# Side-chain replacements in a minibinder against a bacterial globin

The target is a bacterial globin domain-containing protein.

Target sequence: MNAADRVMQSYGRCCASTGFFDDFYRHFLASSPQIRAKFATTDMTAQKHLLRAGIMNLVMYARGMSDSKLRALGASHSRAALDIRPELYDLWLDALLMAVAEHDRDCDAETRDAWRDVMGRGIAVIKSYY

Starting binder sequence: MSLYEVLKEFMEDSVENVKDPEETLEFFKKLVKSVFEIMEVFDFTPEERRELNELLREVVKKMSKKFPGERGKFERFFFSEEKRRRRR

Predicted structure:
Amino acid sequence: MNAADRVMQSYGRCCASTGFFDDFYRHFLASSPQIRAKFATTDMTAQKHLLRAGIMNLVMYARGMSDSKLRALGASHSRAALDIRPELYDLWLDALLMAVAEHDRDCDAETRDAWRDVMGRGIAVIKSYY
Amino acid sequence: MSLYEVLKEFMEDSVENVKDPEETLEFFKKLVKSVFEIMEVFDFTPEERRELNELLREVVKKMSKKFPGERGKFERFFFSEEKRRRRR
């Protein structure tokens, strides 16, 4: 089973688990005052839907689909738009893996490594637009 | 945006960006496998499942029209995957 297949299976288990996206944002907001400031007035229900779709876009890219969605995300997160600094993606990925460990019963070292590999592929594209 | 809408957009984009027959067949195989596997792993309503299957059939039809010399390859692969997934 390749890394992208592992992540898809793990993500399916996470999505079926109550509170996965809530716990992601709990970890993410706790990681940095700058992140808390960026989300201070955000509708978190809407934000969880965007995260759900965003992770799927990253999975599909790793499975060989087009990078067109990732290029659009890169433009919106760039210095000229939302100014999401590249180092914040490390905090994002760390928060994601904490939530995966809490919600995927089958999470192991291979699963965590696969998540970092697969998410990292698409994050590199997004970062390139900064 | 729902997971249904994510898959719908990938399927619609696949038809618009297709140029080379050989690369198109390999891309088509990845798309079909991915959509079926996601439908097995994630929770979709019966209506969403019916619509995703219809969109896949539309992709097969459009690819077959655009590359008529390759039509059998698109159709056989789709039918084989559809049949294999029903046994699960």

All structures and outcomes described here are computed predictions, and none has been tested in the laboratory.

Design 1. Here I38L is examined, with the starting binder as the reference. Predicted binding is diminished by it. Ile38, in the binder's second helix, lies against the target's Met8, Met56 and Met60. Leucine keeps only Met60 of these and reaches Arg63, while the binder shifts. Isoleucine's branching near the backbone may fit this methionine patch better.

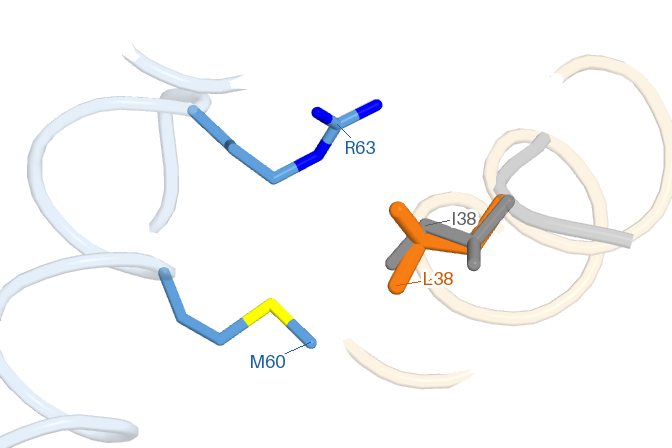
I38L near target Met60 and Arg63, with the old binder laid onto the new pose, the old side chain gray, the new one orange and target residues blue. Each close-up shows one of several predicted models, with close polar atoms joined by dashes; a bond that most other predictions lack is treated as absent in the text.

Design 2. It seems that F10I, when placed in the reference, is inconsequential for predicted binding. Phe10, in the binder's first helix, touches the target's Met60, Met65 and Lys69. Isoleucine gives up Lys69 but retains the methionines, suggesting that a nonpolar side chain can serve here without a ring. The reference is unchanged.

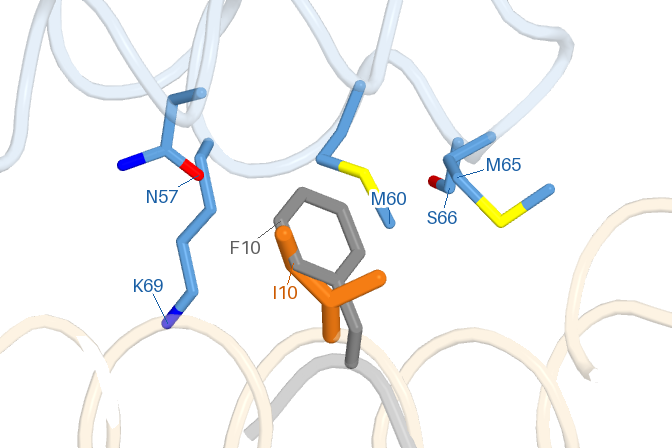
F10I with target Asn57, Met60, Met65, Ser66 and Lys69.

Design 3. The F42E variant is predicted to bind the target worse. Phe42, in the loop after the binder's second helix, covers the target's Tyr11, Gly12, Cys15 and Met56. Glutamate forms a hydrogen bond to Tyr11 and a salt bridge with Arg52, but leaves the rest of that patch. The polar gains apparently do not repay the lost nonpolar coverage.

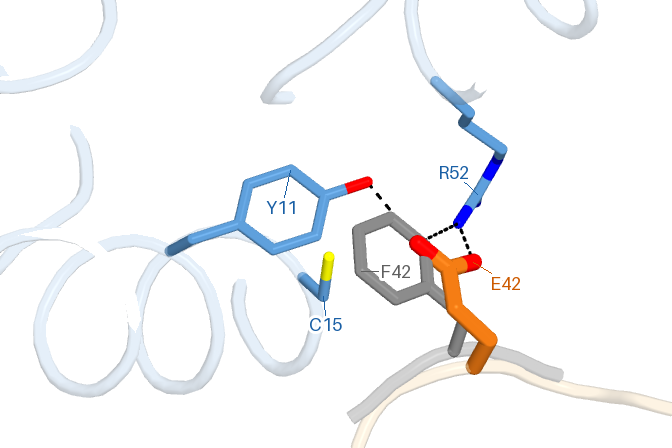
F42E with target Tyr11, Cys15 and Arg52, the old binder laid onto the new pose.

Design 4. Here E9I is examined. Predicted binding is greatly diminished by it. Glu9, in the binder's first helix, forms a salt bridge with the target's Lys69, whereas isoleucine finds no lasting partner. The hydrogen bond from binder Ser34 to target Arg63 also disappears, so the charge pair may help to seat the whole binder in this pose.

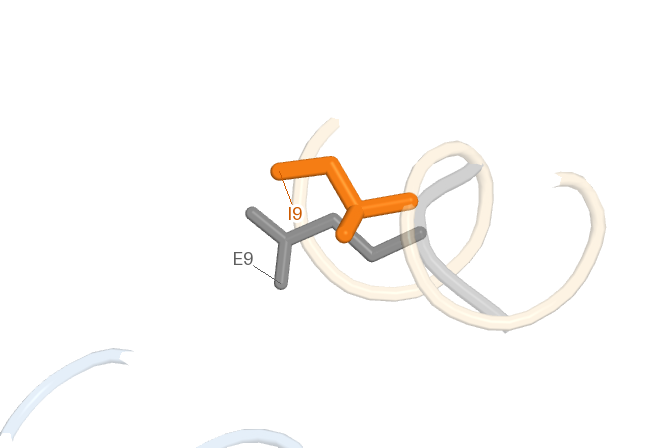
E9I, with the old binder laid onto the new pose and no target residue near enough to draw.

Design 5. It seems that L3V, when placed in the reference, is strongly unfavorable to predicted binding. Both side chains, near the start of the binder's first helix, touch the target's Arg52 and Met56, so the contacts do not explain the loss. Valine's shorter reach and lower helix propensity are possible causes.

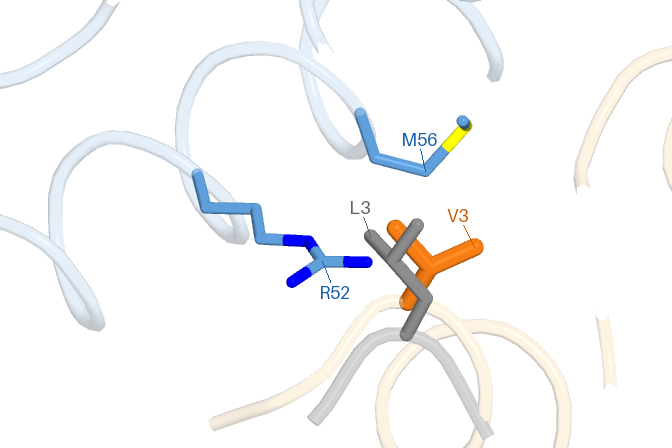
L3V with target Arg52 and Met56.

Design 6. The S34N variant is predicted to bind the target better. Ser34, in the binder's second helix, touches the target's Met60 and hydrogen-bonds to Arg63. Asparagine preserves these interactions, rests against Arg63 and also bonds to its backbone. The longer amide, both a donor and an acceptor, probably suits this helix end. This design becomes the reference.

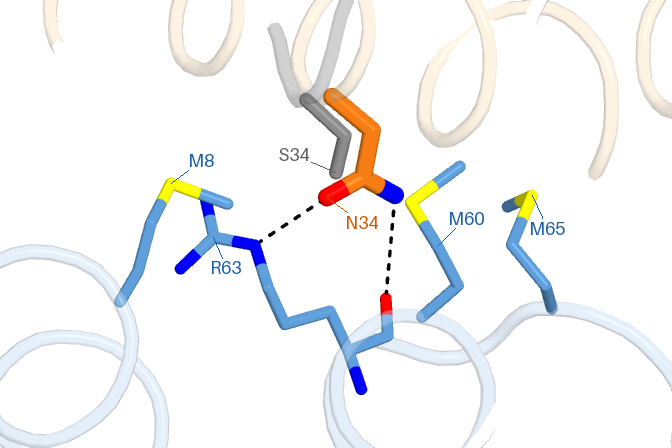
S34N with target Met8, Met60, Arg63 and Met65.

Design 7. Here E40L+V41L+F42V is examined. Predicted binding is enhanced by it. Binder position 40 makes no persistent contact before or after. Position 41, at the end of the second helix, trades packing against the target's Met8 and Gln9 for contact with Asp5 and a backbone hydrogen bond to Gln9. Val42 only grazes Met8.

The binder shifts, and its Leu3 leaves the target's Arg52 and Met56 for Met8, Tyr11, Gly12 and Cys15, much of the patch that Phe42 covered. This handover may explain why losing the ring is tolerated, although no single replacement can be credited. All three are carried into the new reference.

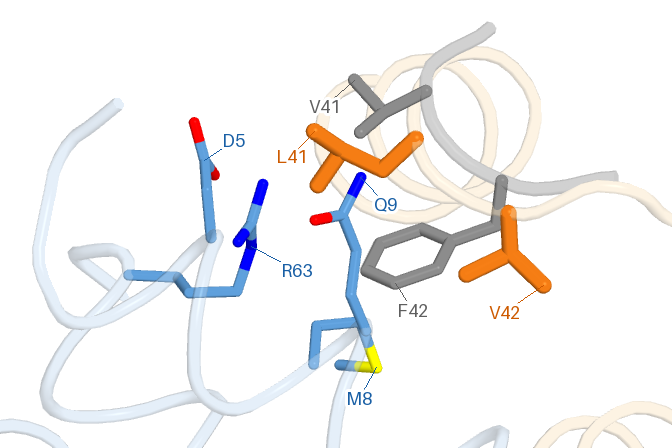
F42V and V41L with target Asp5, Met8, Gln9 and Arg63, the old binder laid onto the new pose.

Design 8. It seems that L3Y+L7R, when placed in the reference, is strongly unfavorable to predicted binding. Binder Leu3 occupies its new patch and Leu7 brushes the target's Met56, but the variant cannot be placed reliably, so its contacts are unknown. A hydroxyl or a charge may be unwelcome on this largely nonpolar face.

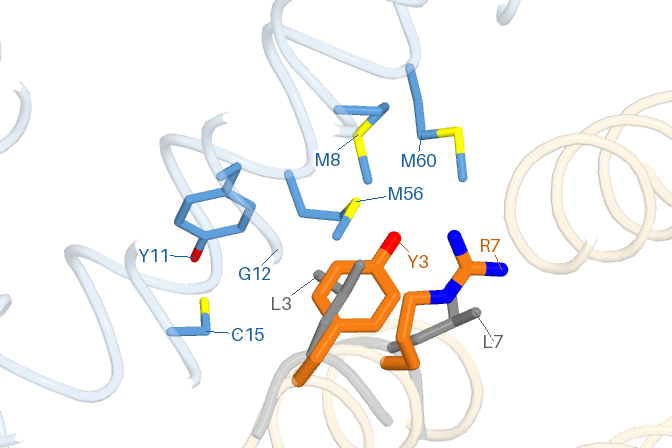
L3Y and L7R with target Met8, Tyr11, Gly12, Cys15, Met56 and Met60.

Design 9. The L31W+L41N variant is predicted to bind the target about as well. In the binder's second helix, Leu31 only skims the target's Met65, while tryptophan lies against both Met60 and Met65. Asn41 keeps leucine's contacts and adds a hydrogen bond to target Asp5. Losses elsewhere, including the bond from binder Asn34 to target Arg63, may offset these gains. Neither replacement is retained.

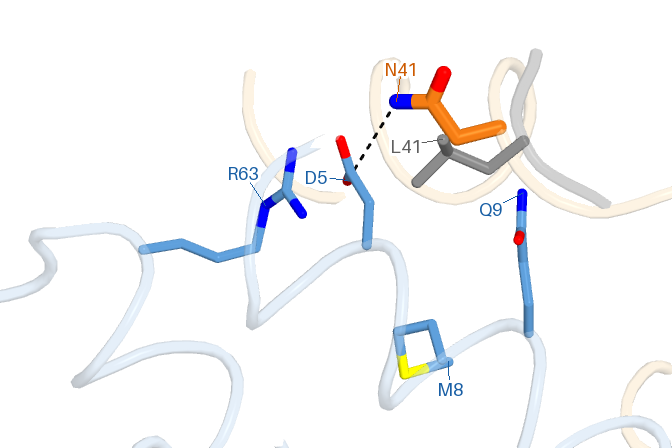
L41N with target Asp5, Met8, Gln9 and Arg63.

Design 10. Here L41S is examined. Predicted binding is diminished by it. Serine still touches the target's Asp5 and keeps the backbone hydrogen bond to Gln9, so the local contacts offer little explanation. Binder Leu3 does lose target Cys15, hinting that the smaller side chain subtly changes how the binder sits.

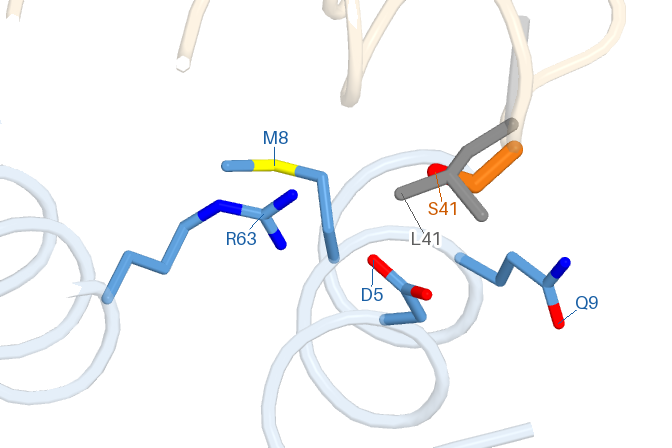
L41S with target Asp5, Met8, Gln9 and Arg63.

Design 11. It seems that L3S+V6I+N34M, when placed in the reference, is strongly unfavorable to predicted binding. Ser3 no longer holds the target patch around Gly12. Position 6, a helical turn along, keeps target Met56 but loses Tyr11. Met34 touches the target's Met60, Arg63 and Met65 but lacks asparagine's hydrogen bond to Arg63. Any of these losses could contribute.

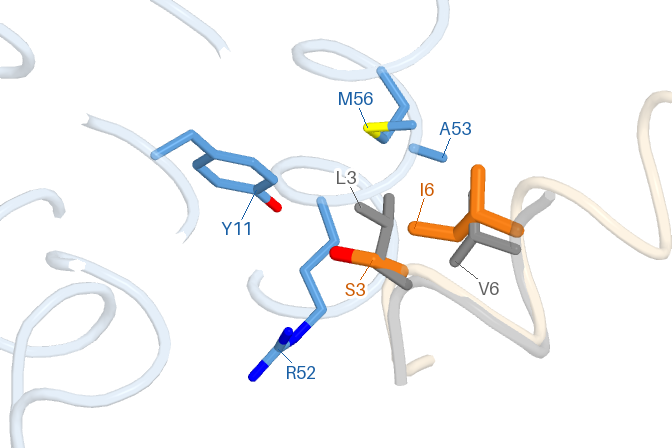
V6I and L3S with target Tyr11, Arg52, Ala53 and Met56, the old binder laid onto the new pose.

Design 12. The L3S+L31P variant is predicted to bind the target far worse. Ser3 makes only glancing contact with the target's Gly12 and Cys15. Pro31 touches target Met65, but proline tends to distort a helix, and binder Phe27 and Ile38 each lose a methionine partner. The recurrence of L3S makes it a suspect, though it is never tested alone.

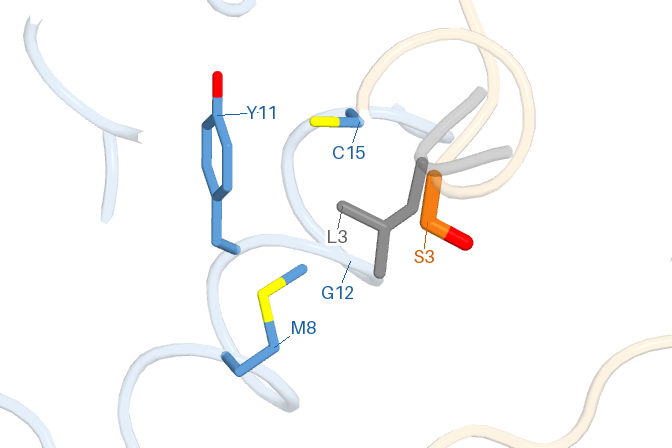
L3S with target Met8, Tyr11, Gly12 and Cys15.

Design 13. Here L3F is examined. Predicted binding is essentially unaffected by it. Phenylalanine covers the same target residues as leucine: Met8, Tyr11, Gly12 and Cys15. Because glycine has no side chain, the patch plausibly has room for either large nonpolar group. The reference keeps Leu3.

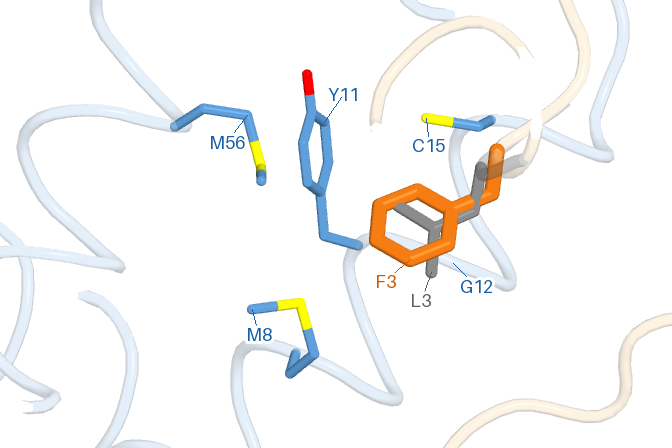
L3F with target Met8, Tyr11, Gly12, Cys15 and Met56.

Design 14. It seems that K30R, when placed in the reference, is inconsequential for predicted binding. Lys30, in the binder's second helix, lies along the target's Met65 and hydrogen-bonds to the backbone of Gly64. Arginine touches both loop residues without that bond, and binder Asn34 loses its bond to target Arg63. Either long, basic side chain appears acceptable, and lysine stays.

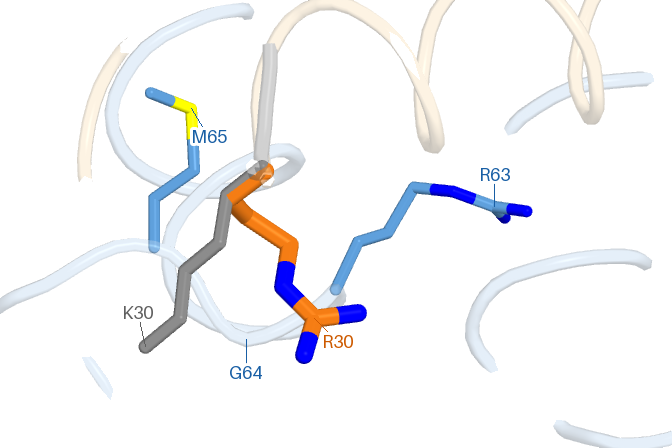
K30R with target Arg63, Gly64 and Met65.

Design 15. The F10Y+E37L+L41G variant is predicted to bind the target far worse. Tyr10 keeps the target's Met56 and Met60 but exchanges Asn57 for Met8 and Arg63. Position 37, in the second helix, moves from the fringe of Arg63 to Gly12, and Gly41 lets go of Asp5 and Gln9. The binder shifts, drawing its Leu3 off target Tyr11 and Cys15. Lost anchoring at both ends of the helix pair is a plausible cause.

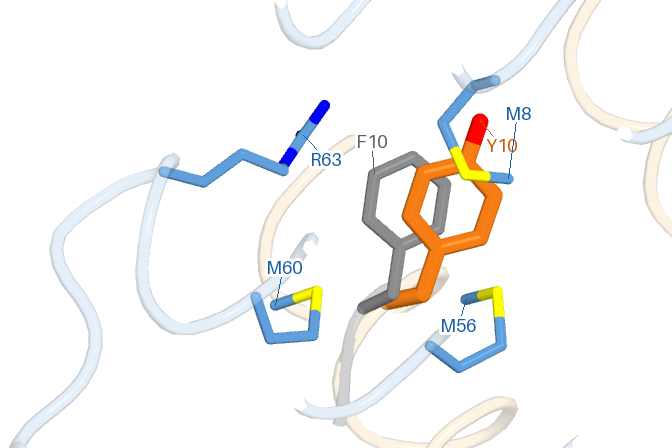
F10Y with target Met8, Met56, Met60 and Arg63, the old binder laid onto the new pose.

Design 16. Here V6I+F10Y is examined. Predicted binding is enhanced by it. Ile6 keeps valine's contacts with the target's Tyr11 and Met56 and extends to Arg52. Tyr10 stays on Met56 and Met60 and reaches Lys69 in place of Asn57. Binder Asp13 gains a salt bridge with Lys69, while binder Glu9 loses one with Arg52.

The slightly larger side chains may fill the interface more fully, but their contributions cannot be separated. Each appeared earlier in a much poorer design, which shows how accompanying replacements can mask an effect. Both enter the new reference.

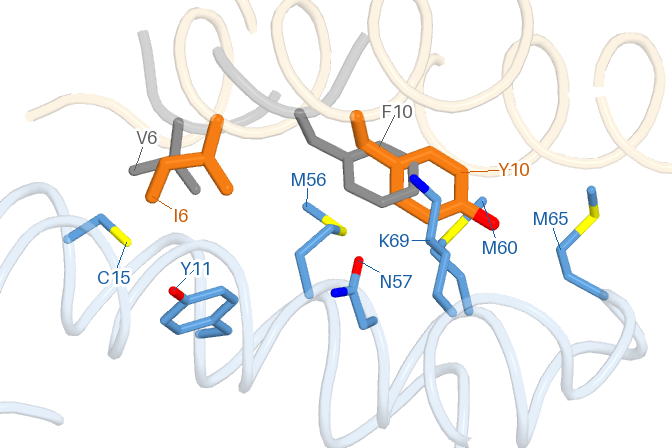
V6I and F10Y with target Tyr11, Cys15, Met56, Asn57, Met60, Met65 and Lys69.

Design 17. It seems that S2K+N17D+E37D, when placed in the reference, is inconsequential for predicted binding. Binder position 2 skims the target's Cys15 either way. Asp17, in the first helix, gains a salt bridge with target Lys69 as binder Asp13 and Ser14 release it, apparently just a change of partners. The shorter Asp37 loses glutamate's salt bridge with target Arg63. The reference stands.

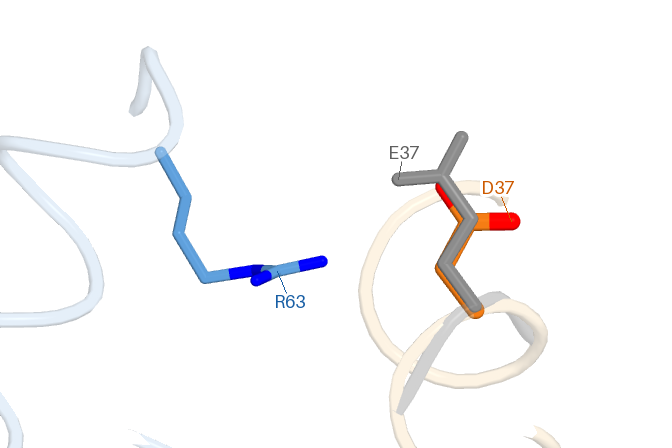
E37D with target Arg63.

Design 18. The K30R+L31I+L41R variant is predicted to bind the target far worse. Arg30 and Ile31 preserve the contacts with the target's loop at Gly64 and Met65. Arg41 touches target Asp5 but loses Gln9, and binder Tyr10 and Asp13 part from target Lys69. Since K30R alone was tolerated earlier, suspicion falls on the other replacements, particularly L41R.

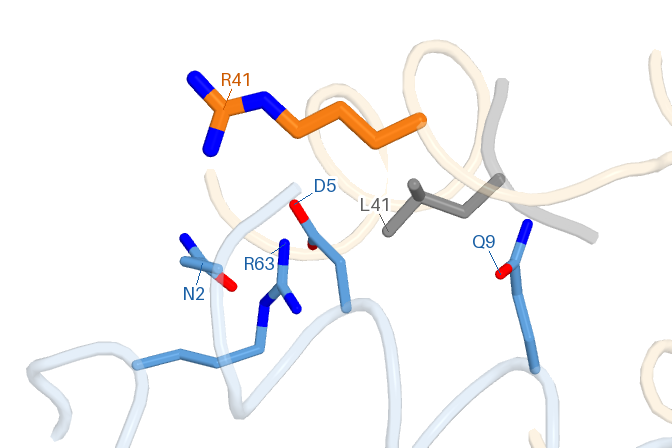
L41R with target Asn2, Asp5, Gln9 and Arg63.

Design 19. Here M1V+R85Y is examined. Predicted binding is about unchanged by it. At the binder's amino terminus, valine retains methionine's contact with the target's Arg52 and adds Phe21. Position 85, in the fourth helix, has no lasting target contact in either form. The added contact seems peripheral, and neither replacement is kept.

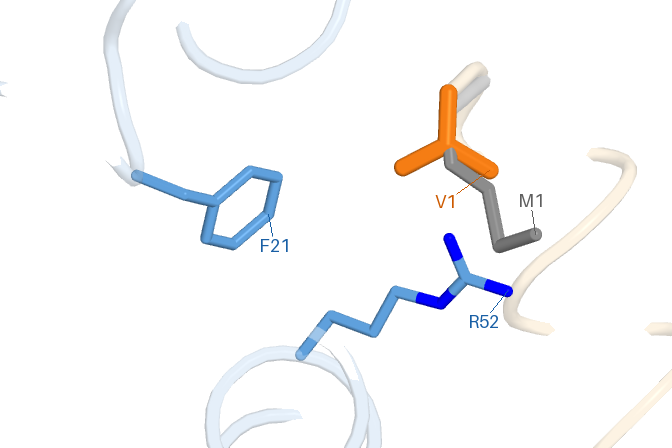
M1V with target Phe21 and Arg52.

The best design overall is Design 16, which carries V6I+F10Y+S34N+E40L+V41L+F42V and is predicted to bind far better than the starting binder, with a confidently modelled interface.

Final binder sequence: MSLYEILKEYMEDSVENVKDPEETLEFFKKLVKNVFEIMLLVDFTPEERRELNELLREVVKKMSKKFPGERGKFERFFFSEEKRRRRR

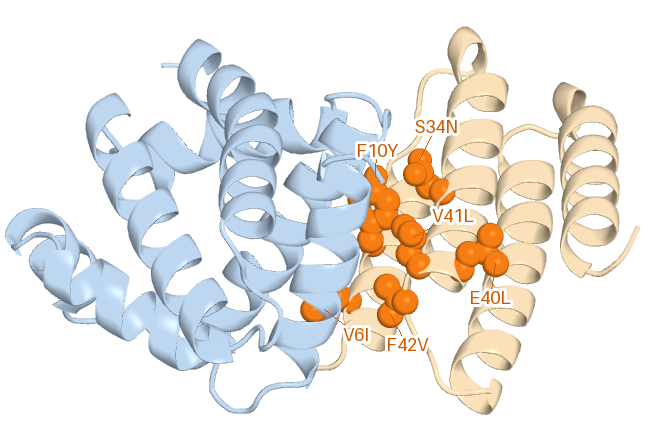
The whole final complex, with the target pale blue, the binder pale orange and side chains that differ from the start shown as orange spheres.

The predictions favor a binder that lays two helices over the target's methionine-rich face. Binder position 3 is best given a large nonpolar side chain, leucine or phenylalanine, to cover the target's Met8, Tyr11, Gly12 and Cys15. Binder Ile6 and Tyr10 continue the coverage across target Met56 and Met60, Ile38 spans Met8 and Met60, and Phe27 and Leu31 meet Met65.

Around this core, the predictions favor asparagine at binder position 34, bonded to the target's Arg63 and its backbone, and a long basic residue at 30 beside Gly64. They also favor an acidic partner for target Lys69, supplied first by Glu9 and finally by Asp13. Position 41 suits leucine, or possibly asparagine, with its backbone bonded to target Gln9.

The single replacements to avoid, each predicted to weaken binding in the pose where it was tried, are valine at 3, isoleucine at 9, leucine at 38, serine at 41 and glutamate at 42. Serine or tyrosine at 3, arginine at 7, proline at 31, and glycine or arginine at 41 are also suspect, although they were seen only in combinations.